Designing a minibinder against a DUF86 domain-containing protein

The target was a DUF86 domain-containing protein from Paenibacillaceae.

Target sequence: MYQVNREAIRRRLDAVPELAGALRELAERWSGTTLEGLAQERALHLAAEIVTDVGSDLIDGFFMRDAASYGDIVDIIAEEGVIGGDLAAGFRELAEVRGQLVRSYTEWPRHRLHPLTAWLADGLERFAREVNAYLERELGPFVAK

Starting binder: GVEERIERLAVELAALKALSSAAYRLVSELAARRRRRRRRDDDFSDMENSPENREYQRARARSFALQIRLQGVRFELYDIFKREGLDEKIPLLA

A model of the two together, with the target as the first chain:
């Protein structure tokens, strides 16, 4: 019944293993340098873009309600059962971080490790798994019937 | 007879697949344009009544309607294939 841009979703999710590795290394080896801070900012921004771009593709392809904000993208896919509540809570916070990085980047505390950095290393890998499980669950019939 | 009905539904199925592919490509193009515009704002509400958003929503609605029709033809053919013992034709519905 649905027409989903699976190739676009796959392309975004293919970026997750490398990004998750970078987030894990940042969290494990954080010493507060400028280079680490800039890498964290870029990694958090990329994580937000992956989650919201994949979320937007799901909203469009499954004809979900339209989003009012980046944070609402996360709420919608959680309401539809794509992701669980704990992922939704973390990604909602990530959407807020995206706003800070885009509009308030001169005030970002560059030398401090953000709690989401460690959380996202596993959170993004779980997101990829839960999105793929949703796609297998919801798109099946003329693969299956 | 049933053979004639299968042939008509197969022709309709092919036509609906082609229309659905074209509708999907249009939705994809409009979604990409809309997403590029959105990247500048966290609040999407100002775009909601724009001509660009209305075009996108119309394209979505058309794509959805075509998918409903396509799925209806698929299920009808599936039912016929099961009743007539033509299970080898079921993969053609994909």
């Amino acid at each position: 019944m649905y027409q989903v841009n699976r190739e676009a979703i796959r392309r975004r999710l293919d970026a997750v293993p490398e990004l998750a590795g970078a987030l894990r290394e940042l969290a494990e080896r954080w010493s507060g340098t400028t280079l680490e801070g800039l890498a964290q900012e870029r990694a958090l921004h990329l994580a937000a873009e992956i989650v919201t771009d994949v979320g937007s593709d799901l909203i469009d392809g499954f004809f979900m309600r339209d989003a009012a904000s980046y944070g609402d993208i996360v709420d919608i896919i959680a309401e539809e059962g794509v992701i669980g509540g704990d992922l939704a809570a973390g990604f909602r916070e990530l959407a807020e971080v995206r706003g800070q990085l885009v509009r308030s980047y001169t005030e970002w505390p560059r030398h401090r490790l953000h709690p989401l950095t460690a959380w996202l290393a596993d959170g993004l890998e779980r997101f990829a798994r839960e999105v793929n499980a949703y796609l297998e669950r919801e798109l099946g019939p003329f693969v299956a019937k | 007879g049933v053979e004639e009905r299968i042939e008509r539904l197969a022709v309709e199925l092919a036509a609906l697949k082609a229309l659905s592919s074209a509708a999907y490509r249009l939705v994809s193009e409009l979604a990409a344009r809309r997403r590029r515009r959105r990247r500048r704002d966290d609040d999407f509400s100002d775009m909601e009544n724009s001509p660009e958003n209305r075009e996108y929503q119309r394209a979505r609605a058309r794509s959805f309607a075509l998918q409903i029709r396509l799925q209806g033809v698929r299920f009808e053919l599936y039912d016929i294939f099961k009743r007539e013992g033509l299970d080898e034709k079921i993969p053609l519905l994909a």

All structures and changes in binding were computed predictions, and none was checked by experiment.

1. F44->L altered a binder loop residue that lay against target A67, A68, S69, Y70 and I73 and shared a backbone hydrogen bond with A68. The mutant was predicted to lose affinity, so the starting design remained the incumbent. No reliable pose emerged; leucine may have been too small to replace the ring.

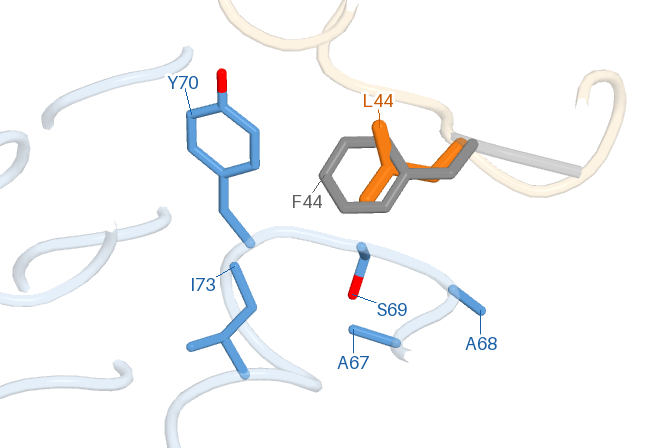
Binder F44->L beside target A67 to Y70 and I73, with the old side chain gray, the new one orange and target residues blue. The close-ups each come from a single predicted structure, whose polar contacts are dashed; some don't hold up in repeat predictions, and the text doesn't count them.

2. S21->P and R38->L both fell in binder helix 1. S21 had grazed target Q3, while R38 had formed a salt bridge with target D66 and hydrogen bonds with A67 and Y70. The computed verdict was reduced binding. The complex could not be placed reliably. Proline may have disturbed the helix, or leucine may have cost polar contacts.

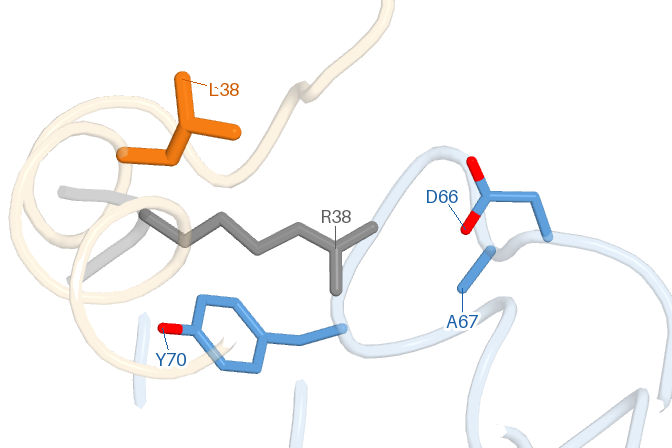
Binder R38->L beside target D66, A67 and Y70.

3. R38->Q replaced the same arginine, and Q71->I changed a helix 2 residue resting on target M1. This pair was best viewed as a predicted downgrade to binding. Without a dependable pose, neither mutation could be singled out.

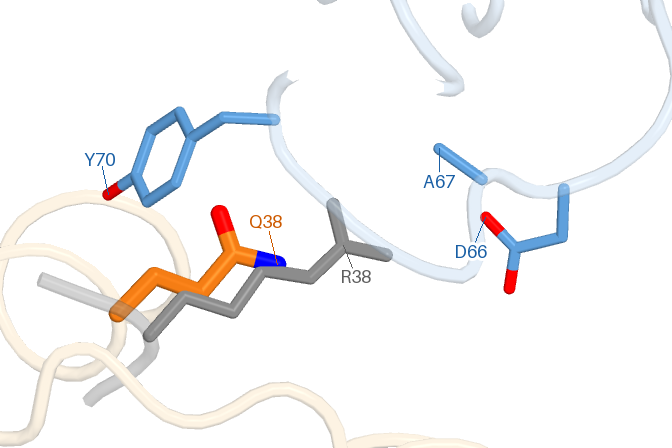
Binder R38->Q near target D66, A67 and Y70.

4. Y24->V removed a helix 1 ring that leaned on target Q3 and hydrogen-bonded to the N5 backbone; A94->E changed the binder's last residue, which brushed target F142. The mutant was expected to lose affinity. Its placement was uncertain, leaving both the missing ring and the added charge as possible causes.

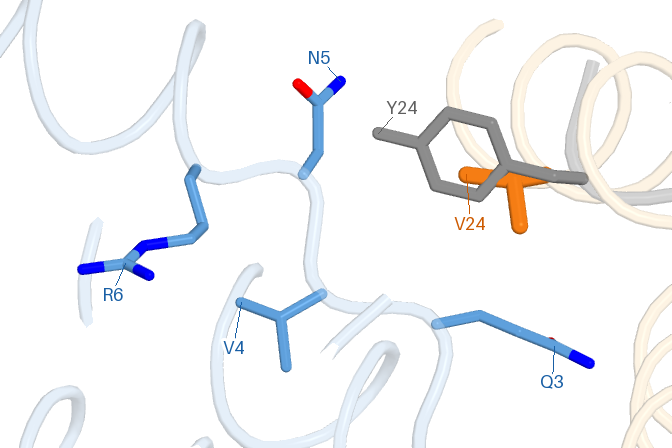
Binder Y24->V beside target Q3, V4, N5 and R6.

5. F44->V put a small, branched side chain at the loop position covering target A67 to Y70 and I73. The predicted verdict was weaker binding, with no trustworthy pose. Together with the leucine result, this suggested that the patch needed a large or aromatic group, beyond mere hydrophobicity.

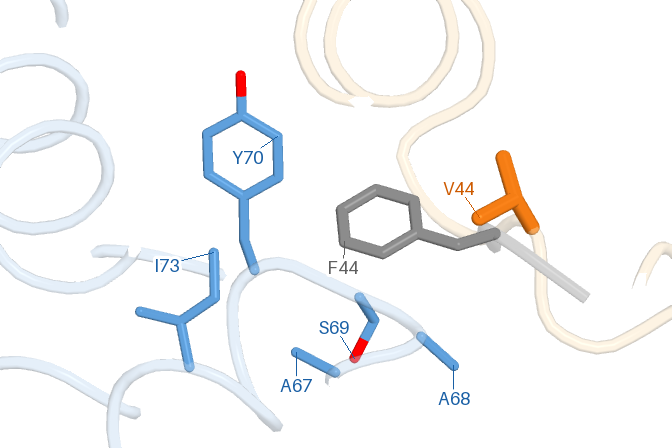
Binder F44->V beside target A67 to Y70 and I73.

6. Y24->F removed the hydroxyl near the target's N5 backbone, and R74->Q neutralized a helix 2 residue lying against target F142. The pair amounted to a predicted upgrade and became the incumbent. Binder F24 contacted target Q3, V4 and N5, while Q74 and now A94 met target F142. Binder R38 lost its bonds to target D66 and A67, suggesting these were dispensable. Better ring packing or the removed charge could have explained the gain.

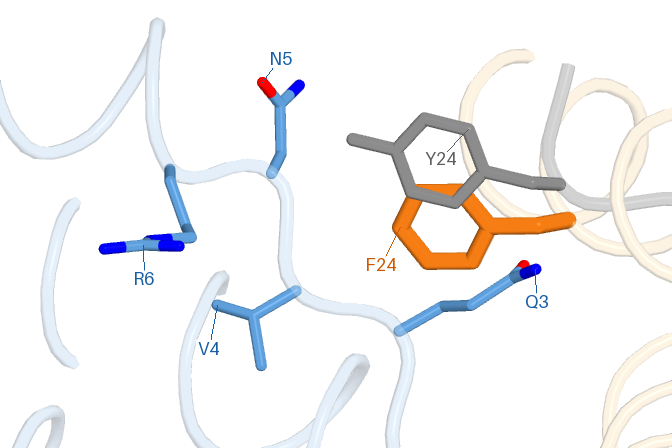
Binder Y24->F near target Q3, V4, N5 and R6.

7. S21->D introduced an acid where helix 1 skimmed target Q3. The mutant was predicted to keep the incumbent's affinity and was not retained. Binder D21 and Q67 both gained hydrogen bonds to target Q3, which perhaps only replaced bonds to water.

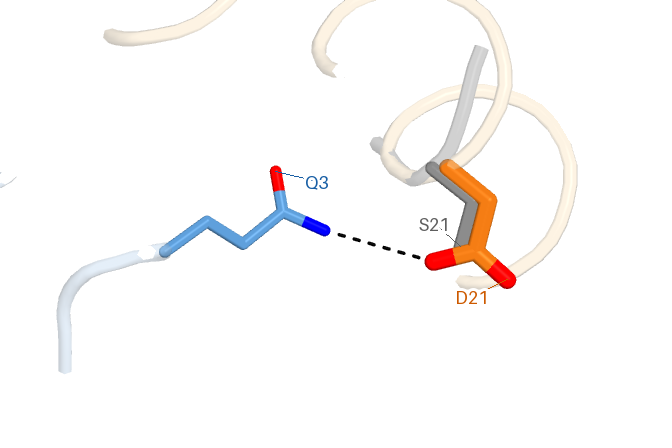
Binder S21->D beside target Q3.

8. D42->E lengthened a loop acid that formed salt bridges with target R98 and R103. The modelled verdict was unchanged binding, and the incumbent stayed. E42 kept those bridges and nestled against target G99 and R103; binder R35 gained a bridge to target D60, and binder Q67 a hydrogen bond to target Q3. Either acid apparently suited the target's arginines.

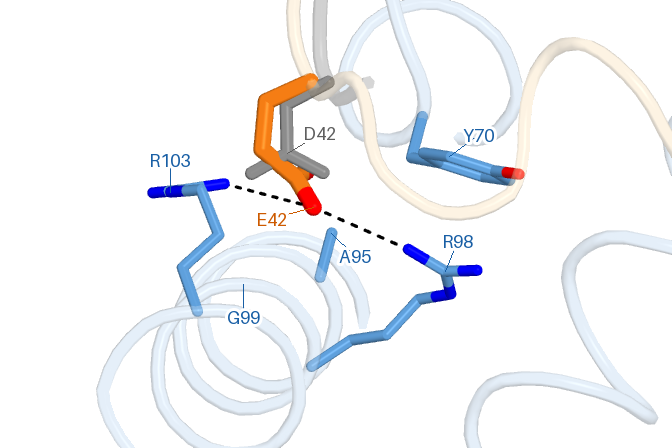
Binder D42->E near target R98, G99 and R103.

9. D42->E, at that same arginine patch, was combined with R60->Q in helix 2, where R60 had hydrogen-bonded to the backbone of target I59 and M64. This counted as a large predicted downgrade, and no credible pose was found. Because D42->E alone had been neutral, R60->Q was the likely cause: glutamine lacks arginine's reach and charge for engaging backbone carbonyls.

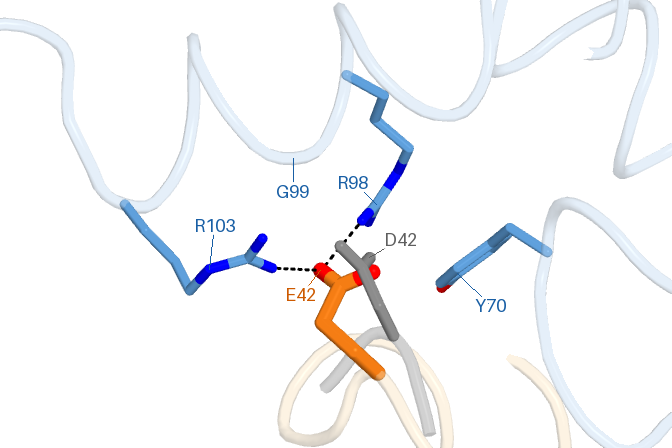
Binder D42->E beside target Y70, R98, G99 and R103.

10. Q67->Y placed a ring at a helix 2 position touching target Y2 and Q3. The mutant was predicted to gain affinity and became the incumbent. Y67 lay against target Q3 and F63 and hydrogen-bonded to Q3. Tyrosine probably suited this mixed surface by offering both an aromatic face and a polar tip.

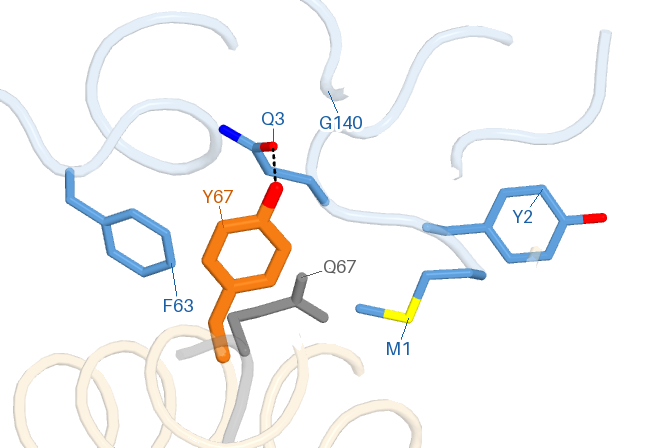
Binder Q67->Y among target M1, Y2, Q3 and F63.

11. F64->H and Y78->K replaced helix 2 rings resting on target F63 and F142, respectively. The computed verdict was similar binding, so neither was kept. Both contacts survived, and K78 hydrogen-bonded to the target's P141 backbone. Binder I90 also reached target F142, and binder D42 made a backbone bond with target Y70. Neither original ring seemed essential.

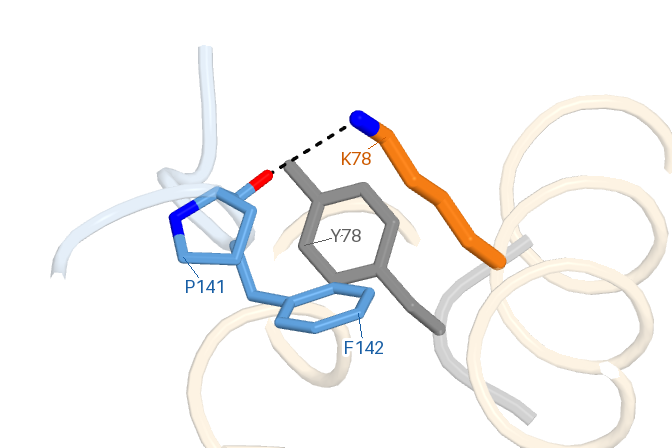
Binder Y78->K beside target P141 and F142.

12. S20->Q lengthened a helix 1 residue that had no persistent contact, and F64->K replaced the ring against target F63. The pair stood as a large predicted upgrade and became the incumbent. Q20 hydrogen-bonded to the target's Y2 backbone, K64 still lay on target F63, and binder R60 gained a salt bridge with target D60. Glutamine's reach and the new bridge plausibly helped, but neither mutation was tested alone.

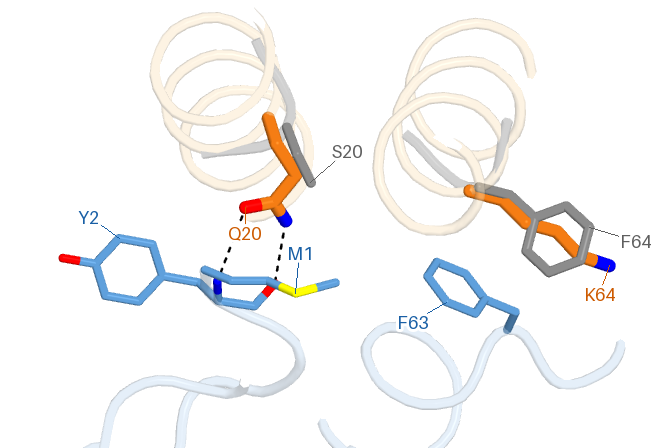
Binder S20->Q and F64->K near target M1, Y2 and F63.

13. R40->S shortened a loop residue grazing target V102 and R103, while Q57->K replaced a helix 2 hydrogen-bond partner of target D66. The mutant was expected to match the incumbent's affinity and was set aside. Both new residues touched those same partners only lightly. Binder R60 met target I59, and binder R39 bridged to target D53 but approached the like-charged R12, so gains and losses may have cancelled.

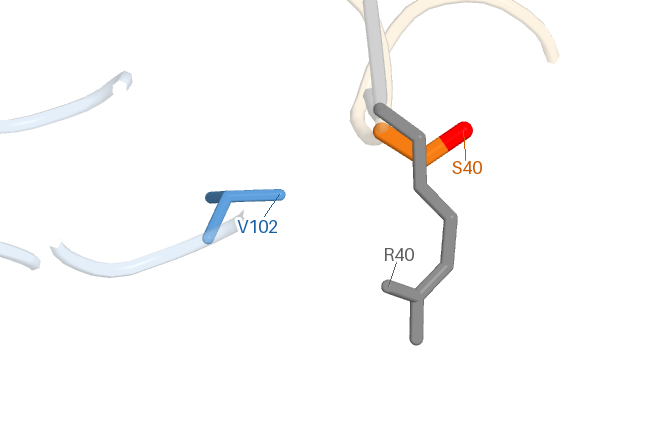
Binder R40->S beside target V102.

14. P91->D changed a helix 3 residue without lasting target contact. The predicted verdict was unchanged binding, and proline stayed. Aspartate found no partner either, which probably explained the indifference.

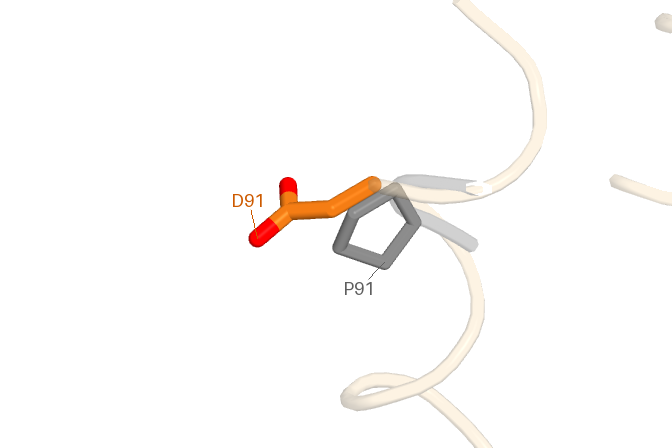
Binder P91->D, with no target residue close enough to draw.

15. S45->K altered a loop residue that brushed target A68. It could be regarded as neutral for predicted binding and was dropped. Lysine made no sustained contact, suggesting a peripheral position.

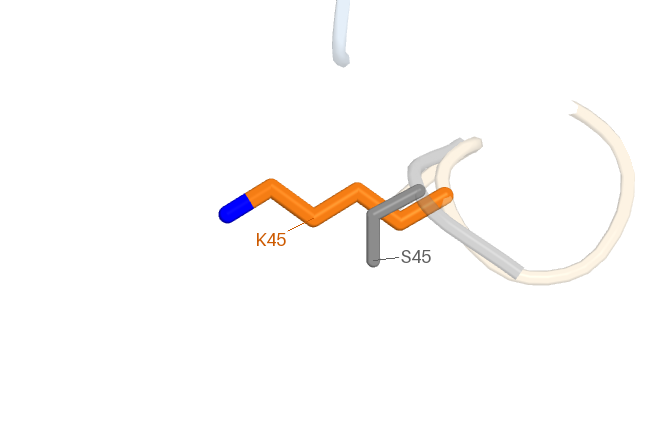
Binder S45->K, with no target residue near enough to show.

16. S28->Q extended a helix 1 residue lacking a stable partner, and F75->Y added a hydroxyl to a helix 2 ring on target P141 and F142. The mutant was predicted to retain the affinity of the incumbent, which stayed. Q28 touched and hydrogen-bonded to target N5, and Y75 preserved the ring contacts. The extra bond apparently added little.

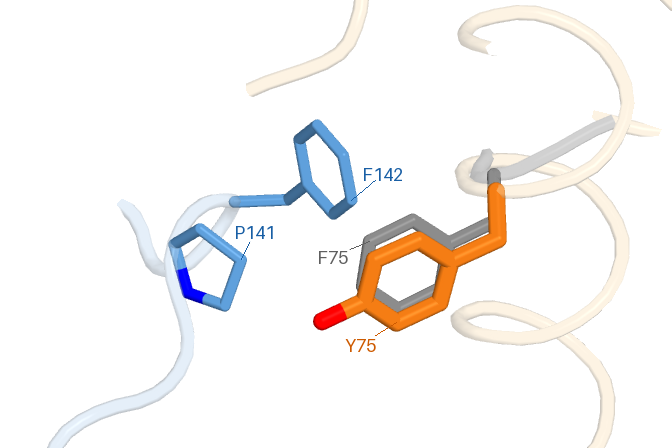
Binder F75->Y beside target P141 and F142.

17. S21->D changed a helix 1 serine now resting on target Y2, and Q71->Y enlarged a helix 2 residue skimming target M1 and P141. The computed verdict was greatly reduced binding. D21 only grazed target Q3, while Y71 lay on target P141 and F142. Binder D42 lost its packing against target R103, R60 its bridge to target D60, and F75 its contact with target P141. The tyrosine may have shifted the interface, although the once-neutral aspartate now had different surroundings and could also have contributed.

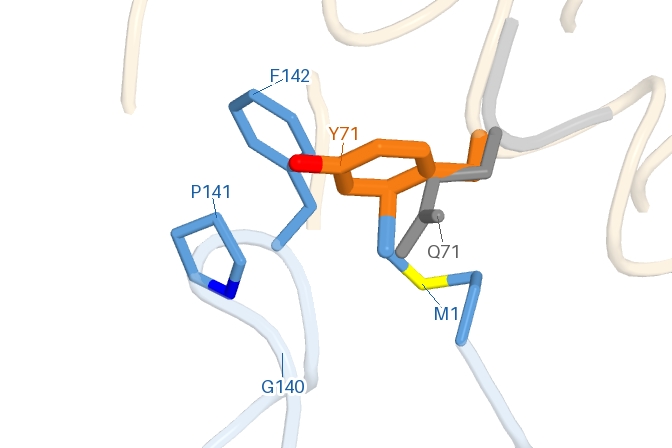
Binder Q71->Y among target M1, G140, P141 and F142.

The best design overall was mutant 12, carrying S20->Q, Y24->F, F64->K, Q67->Y and R74->Q. It had a confidently modelled interface and was predicted to bind far better than the start.

Final binder: GVEERIERLAVELAALKALQSAAFRLVSELAARRRRRRRRDDDFSDMENSPENREYQRARARSKALYIRLQGVQFELYDIFKREGLDEKIPLLA

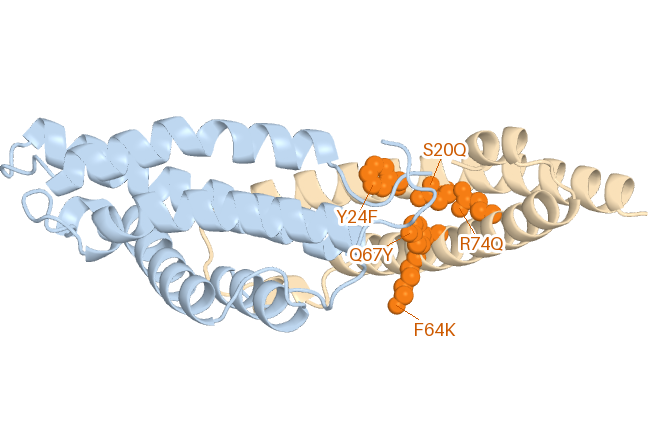
The final complex, with the target pale blue, the binder pale orange and side chains differing from the start as orange spheres.

Against this target, the predictions favored aromatic binder residues: F44 on the target's A67 to Y70 stretch, F24 along its N-terminal loop, and Y67 between its Q3 and F63. They also favored arginine at binder position 60, reaching target D60 and the nearby backbone, and Q20 together with K64, meeting target Y2 and F63. Either acid served at binder position 42, facing target R103. Around target F142, binder Q74, F75, Y78 and L93 supplied packing, with some latitude at 75 and 78.

The predictions argued against smaller aliphatic residues at binder position 44 and, by inference, glutamine at 60. Proline at 21, valine at 24, replacements at 38 or 71, and glutamate at 94 also warranted caution, though each appeared only in paired mutations. Extra hydrogen bonds or salt bridges did not by themselves ensure better predicted binding.